# A minibinder against diphthamide biosynthesis protein 3

The binder covered a surface of eukaryotic diphthamide biosynthesis protein 3 made up of the N-terminal segment, a stretch rich in proline and cysteine, and a second cysteine-bearing loop. All structures and outcomes were computed rather than measured, so each effect on binding is a prediction.

Target sequence: MQGSVEIEDFEYDEETGTYSYPCPCGDRFLITREDLENGEDVATCPSCSLILRVIYDQKNRLYGGVSVK

Starting binder, 91 residues: PPSLPFKDRLRMLFKITRVIKRHMGIKPRAEAIRTIVSLVQQGRSALEIVRIIMELVERMPISGSVRRAVIRELREIEREIERLLREVANQ

Residues below belong to the binder unless marked as the target's. On helix 1, Phe6, Lys7 and Leu10 met the target's N-terminal segment, while Leu10, Leu13, Phe14, Thr17 and Lys21 followed the target's stretch from Tyr21 to Gly26. Helix 2 brought Ile33, Val37, Val40 and Gln41 against a patch formed by target Met1, Cys25, Cys48, Ser49 and Leu50. Each step made one or more swaps in the parent sequence, meaning the best design up to that point, and was judged against it.

## Helix 1 and position 27 of helix 2

Step 1 was F14V, after which predicted binding to the target improved. Phe14 had rested against target Pro22 and Gly26, whereas the smaller valine reached only Pro22. Thr17 also lost its packing with target Cys25, as did Lys21 with target Gly26. These losses did not explain the gain. Val14 was carried forward.

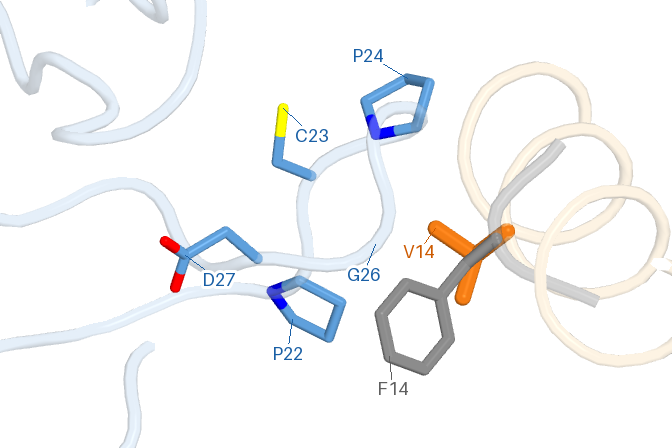
The F14V swap, with the old side chain in gray, the new one in orange, and target Pro22, Cys23, Pro24, Gly26 and Asp27 in blue. These views use one predicted model apiece and draw its polar contacts as dashes; the text counts only contacts that most of the models share.

With K27L in place in step 2, modeled binding stayed about level. Neither lysine nor leucine made lasting contact with the target from this position, which probably explained the indifference, although Lys7 did lose its packing against target Val5. The parent sequence kept Lys27.

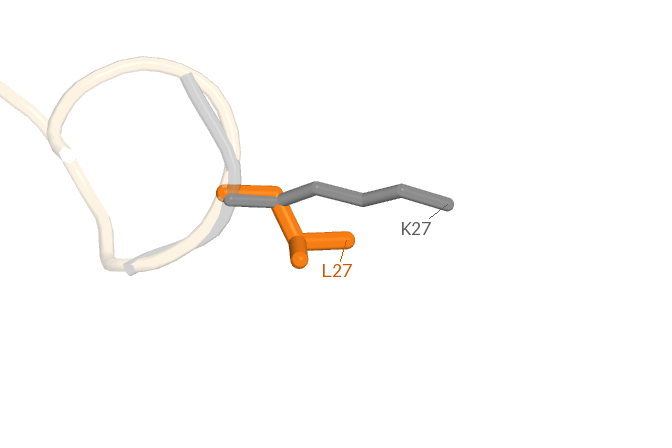
The K27L swap, with no target residue near enough to be drawn.

When K7G was made in step 3, predicted affinity dropped steeply. Lys7 had lain against target Val5 and formed a salt bridge with target Asp9. Glycine did neither, and Leu10 came away from target Met1. Losing the charge pair was a likely cause, perhaps compounded by glycine's tendency to loosen helices. The swap was discarded.

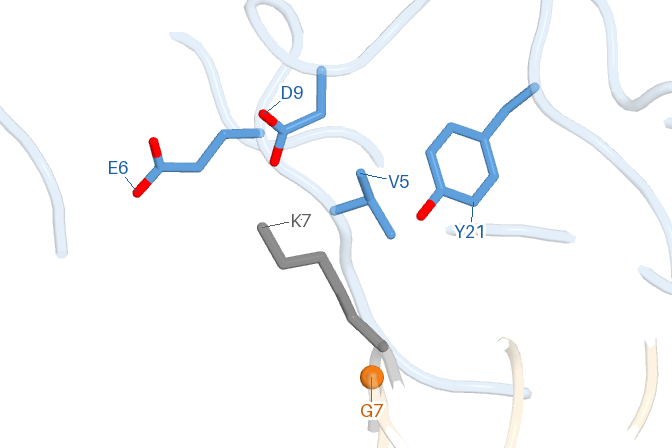
The K7G swap beside target Val5, Glu6, Asp9 and Tyr21.

Step 4 combined T17S and K27E, and computed binding went up. Serine kept threonine's hydrogen bond to the backbone of target Pro24 but no longer packed against that residue, and Leu10 lost touch with target Met1. Glu27, like the lysine before it, had no stable partner on the target. Shedding a methyl group may have eased the hydroxyl's fit, but neither swap was tested alone. Both entered the parent sequence.

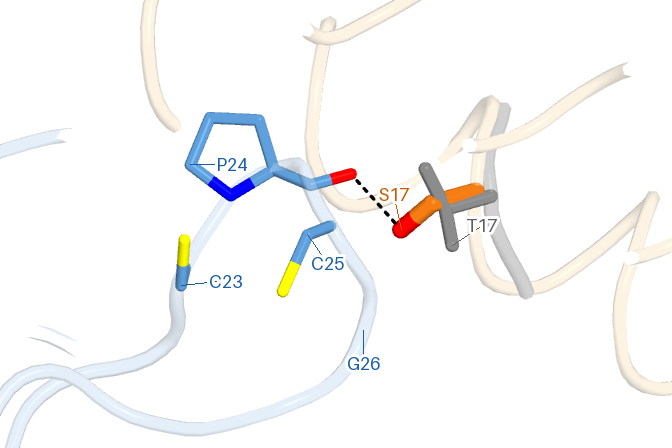
The T17S swap beside target Cys23, Pro24, Cys25 and Gly26.

Step 5 modeled S17D with R18W, and the pair appeared to impair binding severely. Ser17 had bonded to the backbone of target Pro24, while Arg18 only grazed target Pro22. The variant could not be placed reliably on the target and was dropped. A carboxylate facing backbone carbonyls would be unfavorable, though the bulky tryptophan could also have contributed.

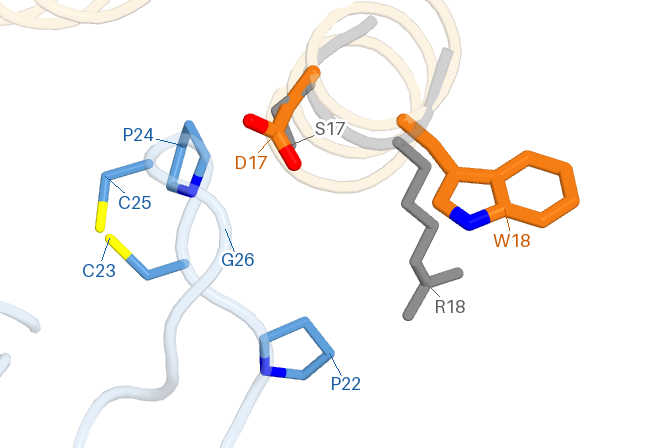
The S17D and R18W swaps beside the target stretch from Pro22 to Gly26.

## Around target Cys25 and the N-terminal segment

After I33V in step 6, predicted binding was essentially unchanged. Both side chains leaned on target Cys25, suggesting that isoleucine's extra carbon added little to this nonpolar contact. The parent sequence retained Ile33.

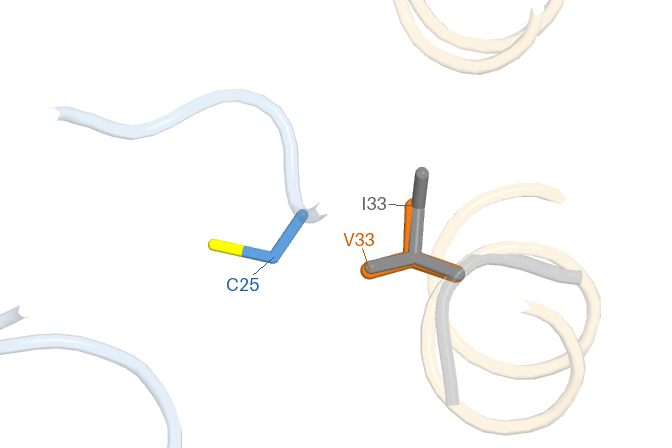
The I33V swap next to target Cys25.

With F6Y and R18A in place in step 7, modeled binding fell. Phe6 had nestled among target Met1, Gln2, Gly3, Ser4, Val5 and Leu52, and tyrosine kept all of these except Met1. Alanine gave up Arg18's glancing contact with target Pro22. Either change could have been responsible, and neither was kept.

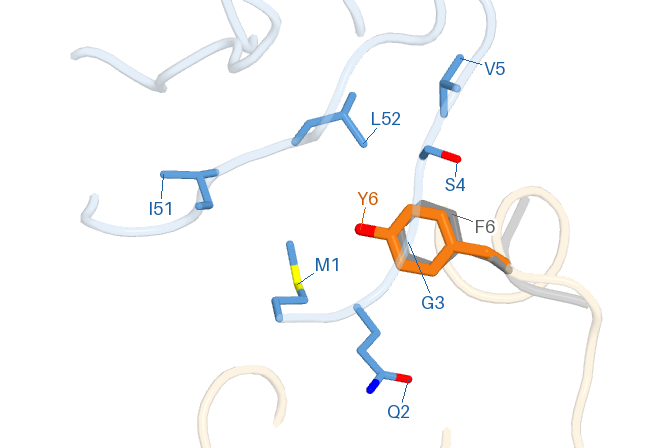
The F6Y swap among target Met1 to Val5, Ile51 and Leu52.

When F6Y was paired with Q41M in step 8, predicted affinity declined. Tyr6 again missed target Met1. Gln41 had hydrogen-bonded to target Ser49 and packed against target Leu50, but methionine, lacking the amide, only brushed them. The shared decline in steps 7 and 8 cast suspicion on tyrosine's hydroxyl without isolating it. The parent sequence stood.

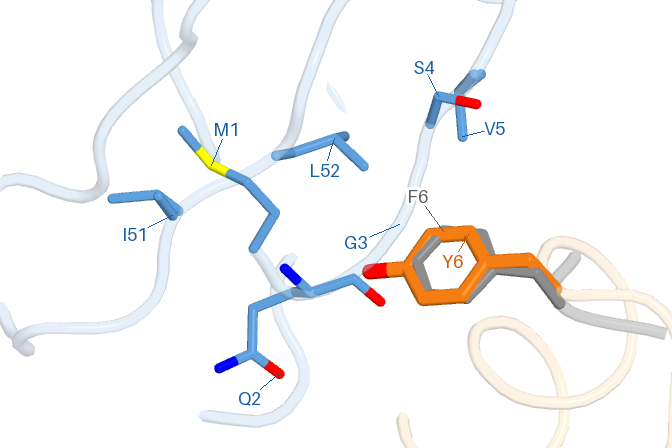
The F6Y swap with the target's Met1 to Val5 segment, Ile51 and Leu52.

Step 9 introduced L10Y, and computed binding went down sharply. Leu10 had fitted against target Tyr21 and Pro24. Tyrosine still met target Pro24 but traded target Tyr21 for Phe29. The longer, rigid side chain with its polar tip probably suited this hydrophobic site poorly, and leucine stayed.

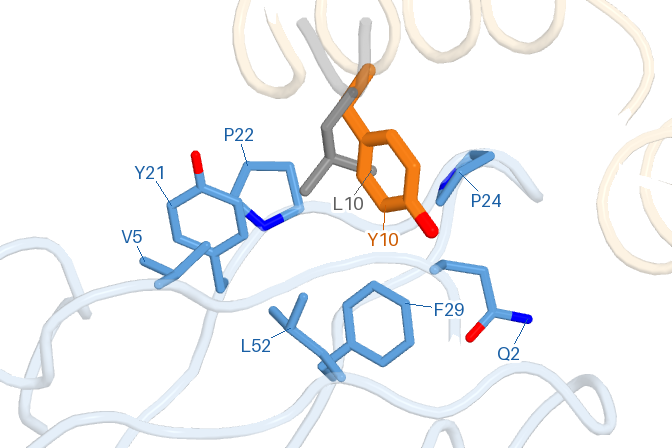
The L10Y swap near target Tyr21, Pro24, Phe29 and Leu52.

The swap modeled in step 10 was F6G, which appeared to weaken binding greatly. The ring's broad contact with the target's N-terminal segment and Leu52 shrank to a faint touch on target Gly3, and Val37 lost target Cys48. New contacts of Leu10 with target Leu52 and Val14 with target Pro24 evidently could not replace the surface the ring had covered. Phe6 was retained.

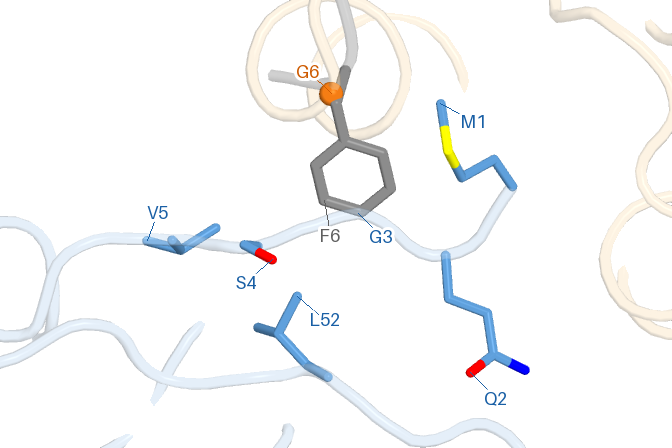
The F6G swap beside target Met1 to Val5 and Leu52.

## The target's Cys48 to Leu50 loop and nearby Pro24

After V37E in step 11, predicted binding was reduced. Val37 had sat against target Cys25, Cys48 and Leu50. Glutamate lost the first of these and gained hydrogen bonds to target Ser49, including its backbone. The cost of partly burying a charge probably outweighed those bonds, and the swap was not adopted.

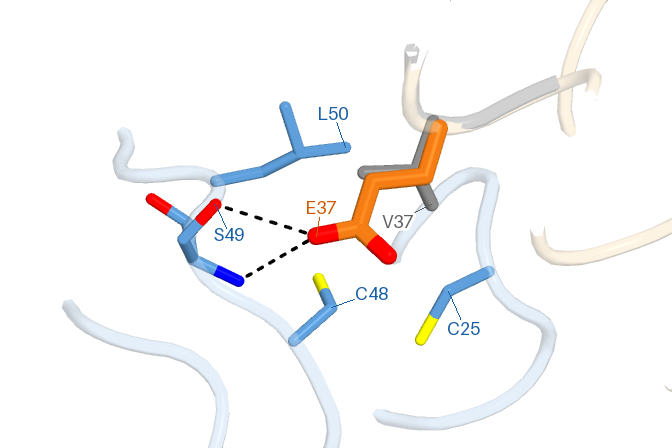
The V37E swap facing target Cys25, Cys48, Ser49 and Leu50.

With L10F and V37M in place in step 12, modeled binding fell a long way. Phe10 kept leucine's partners and added target Met1 and Phe29, Met37 exchanged target Cys48 for Pro24, and Val14 also reached target Pro24. The added contacts may have reflected crowding by larger side chains, though the share of each swap was unknown. Both were set aside.

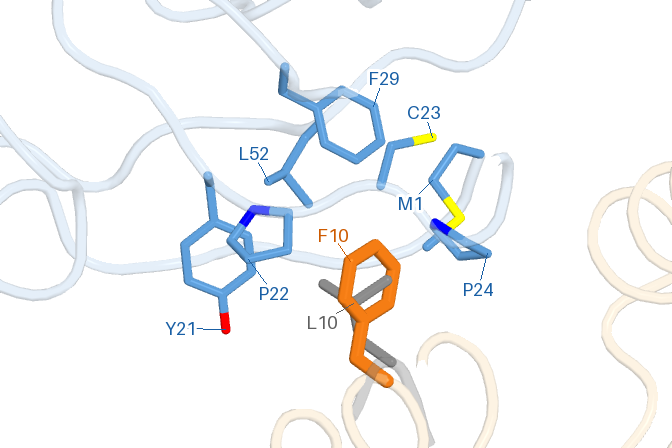
The L10F swap near target Met1, Tyr21, Pro24 and Phe29.

When V40K was made in step 13, predicted affinity plunged. Val40 had made a hydrophobic contact with target Leu50, and the lysine variant yielded no dependable bound arrangement. A long, charged side chain was presumably hard to accommodate against that leucine. Val40 remained.

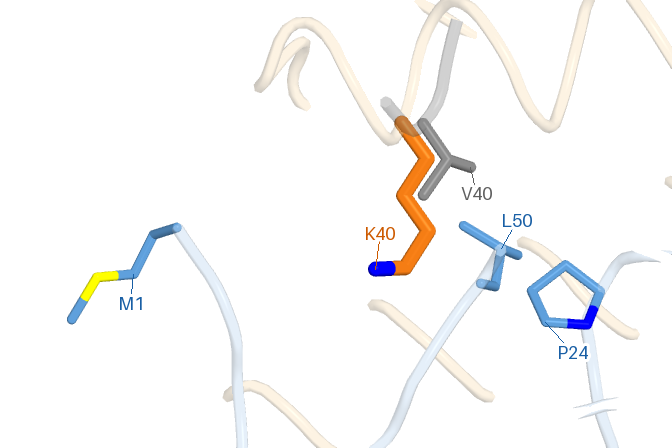
The V40K swap near target Met1, Pro24 and Leu50.

Step 14 joined S17D to V37A, and computed binding went far down. The swaps removed the hydroxyl that bonded to target Pro24 and trimmed the side chain lying on target Cys25, Cys48 and Leu50. The binder's placement became uncertain, as in step 5. Asp17 was common to both variants but never appeared alone, so its role was only an inference. Neither swap was kept.

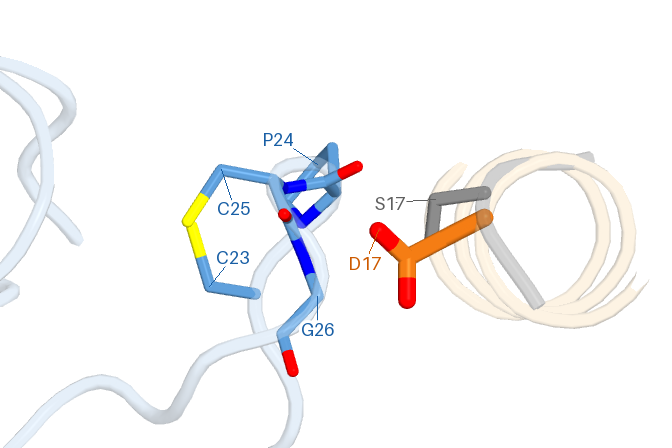
The S17D swap, with the variant laid onto the earlier design's pose, beside target Cys23 to Gly26.

## From the target's N-terminus to Gly26

After K7Y in step 15, predicted binding was weaker. Tyrosine packed against target Val5 and hydrogen-bonded to target Asp9 and the backbone of target Glu6. However, the salt bridge to Asp9 was gone, and Phe6 lost its own contact with target Val5. Together with K7G, this suggested that the positive charge mattered beside these acidic residues. Lys7 stayed.

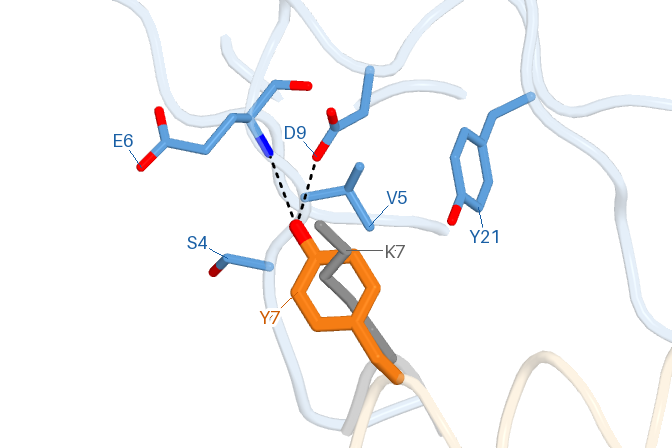
The K7Y swap beside target Ser4, Val5, Glu6, Asp9 and Tyr21.

With F6R and Q41E in place in step 16, modeled binding fell heavily, and no trustworthy complex emerged. Arginine put a charge where the phenyl ring had covered the target's N-terminal segment, and glutamate replaced the neutral amide that bonded to target Ser49. Step 10 made loss of the ring a plausible cause, but the effects were not separated. The pair was rejected.

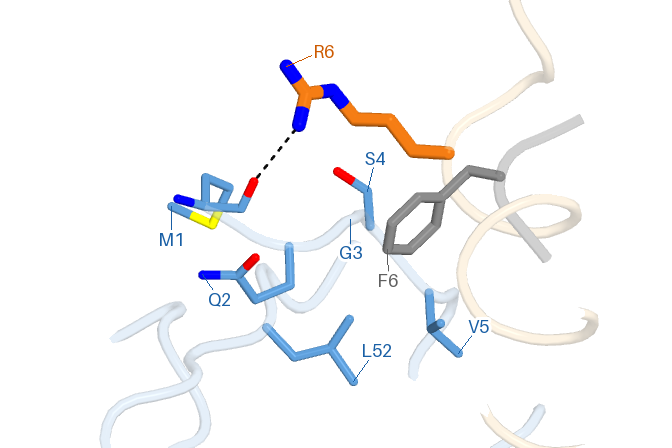
The F6R swap among target Met1 to Val5 and Leu52.

When V14E was made in step 17, predicted affinity was roughly preserved. Glutamate kept valine's contact with target Pro22 and added target Cys23, while Ser17 gained packing against target Cys25. This position may have been open enough to leave the carboxylate in water. The parent sequence kept Val14.

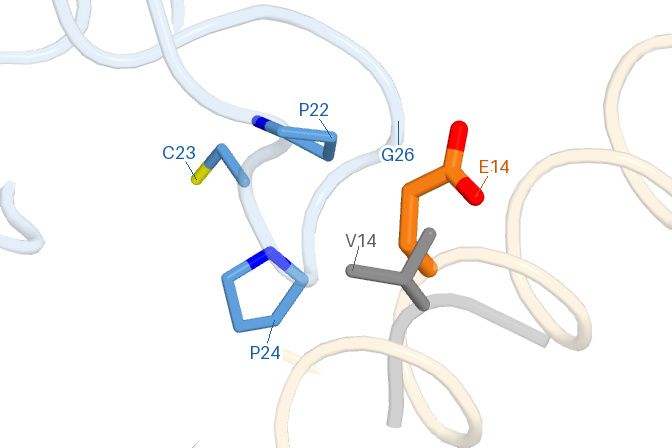
The V14E swap beside target Pro22, Cys23, Pro24 and Gly26.

Step 18 made S17L, and computed binding went down drastically, with no convincing placement on the target. Leucine's side chain could not supply serine's hydrogen bond to the backbone of target Pro24, and it was probably too large for so close an approach. Ser17 was retained.

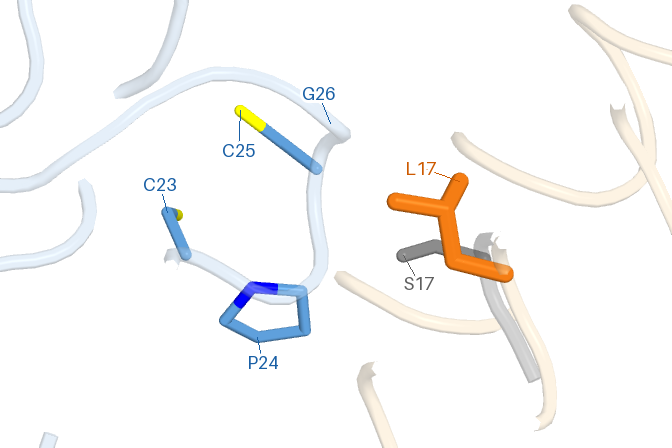
The S17L swap facing target Cys23, Pro24, Cys25 and Gly26.

Step 19 modeled V14F, which appeared to enhance binding. Where valine had touched only target Pro22, the restored ring also covered target Cys23 and Gly26. Lys7 gained packing with target Tyr21, Leu10 with target Met1, and Ser17 with target Cys25. Because the opposite swap had been favored in step 1, the preference at position 14 seemed to depend on the intervening swaps, plausibly on Ser17 one helical turn away. Phe14 was adopted.

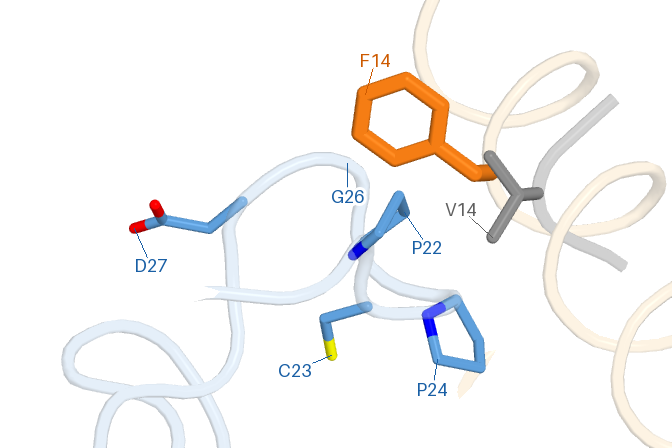
The V14F swap beside target Pro22, Cys23, Pro24, Gly26 and Asp27.

## The interface as a whole

The design from step 19 was the best of the series. It differed from the start only by T17S and K27E, yet its predicted binding was far better, and its interface was modeled with confidence.

Final binder: PPSLPFKDRLRMLFKISRVIKRHMGIEPRAEAIRTIVSLVQQGRSALEIVRIIMELVERMPISGSVRRAVIRELREIEREIERLLREVANQ

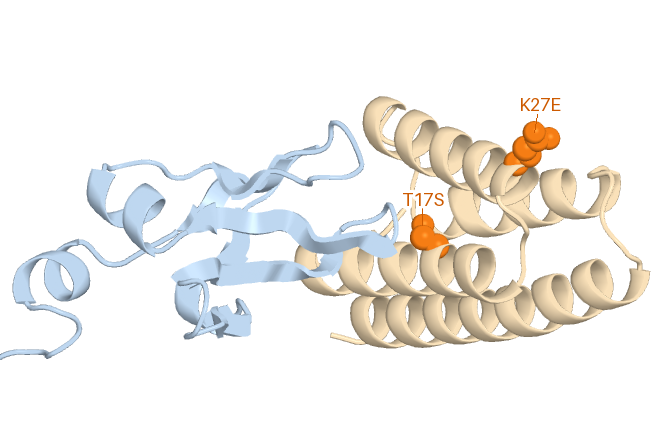
The whole final complex, with the target in pale blue, the binder in pale orange, and the side chains that differ from the start as orange spheres.

On helix 1, the predictions favored phenylalanine at position 6 against the target's N-terminal segment and Leu52, lysine at 7 to pair with target Glu6 and Asp9, and leucine at 10 against target Tyr21 and Pro24. At 17 they favored a small hydroxyl side chain bonded to the backbone of target Pro24, although serine's advantage over threonine was seen only alongside Glu27. In that setting, phenylalanine was preferred at 14. Leu13 on target Pro24, and hydrogen bonds from Arg18 and Lys21 to the target backbone at Gly26 and Cys25, completed this face but were not tested individually.

On helix 2, the predictions favored compact nonpolar residues at 37 and 40 against target Leu50, with Gln41 bonding to target Ser49. Position 33 accepted either isoleucine or valine. They argued against glycine at 6, loss of the positive charge at 7, tyrosine at 10, leucine at 17, and charged residues at 37 or 40. Paired swaps also cast doubt on tyrosine or arginine at 6, phenylalanine at 10 and aspartate at 17. Across this surface, suitable size and charge were a better guide to predicted binding than extra contacts.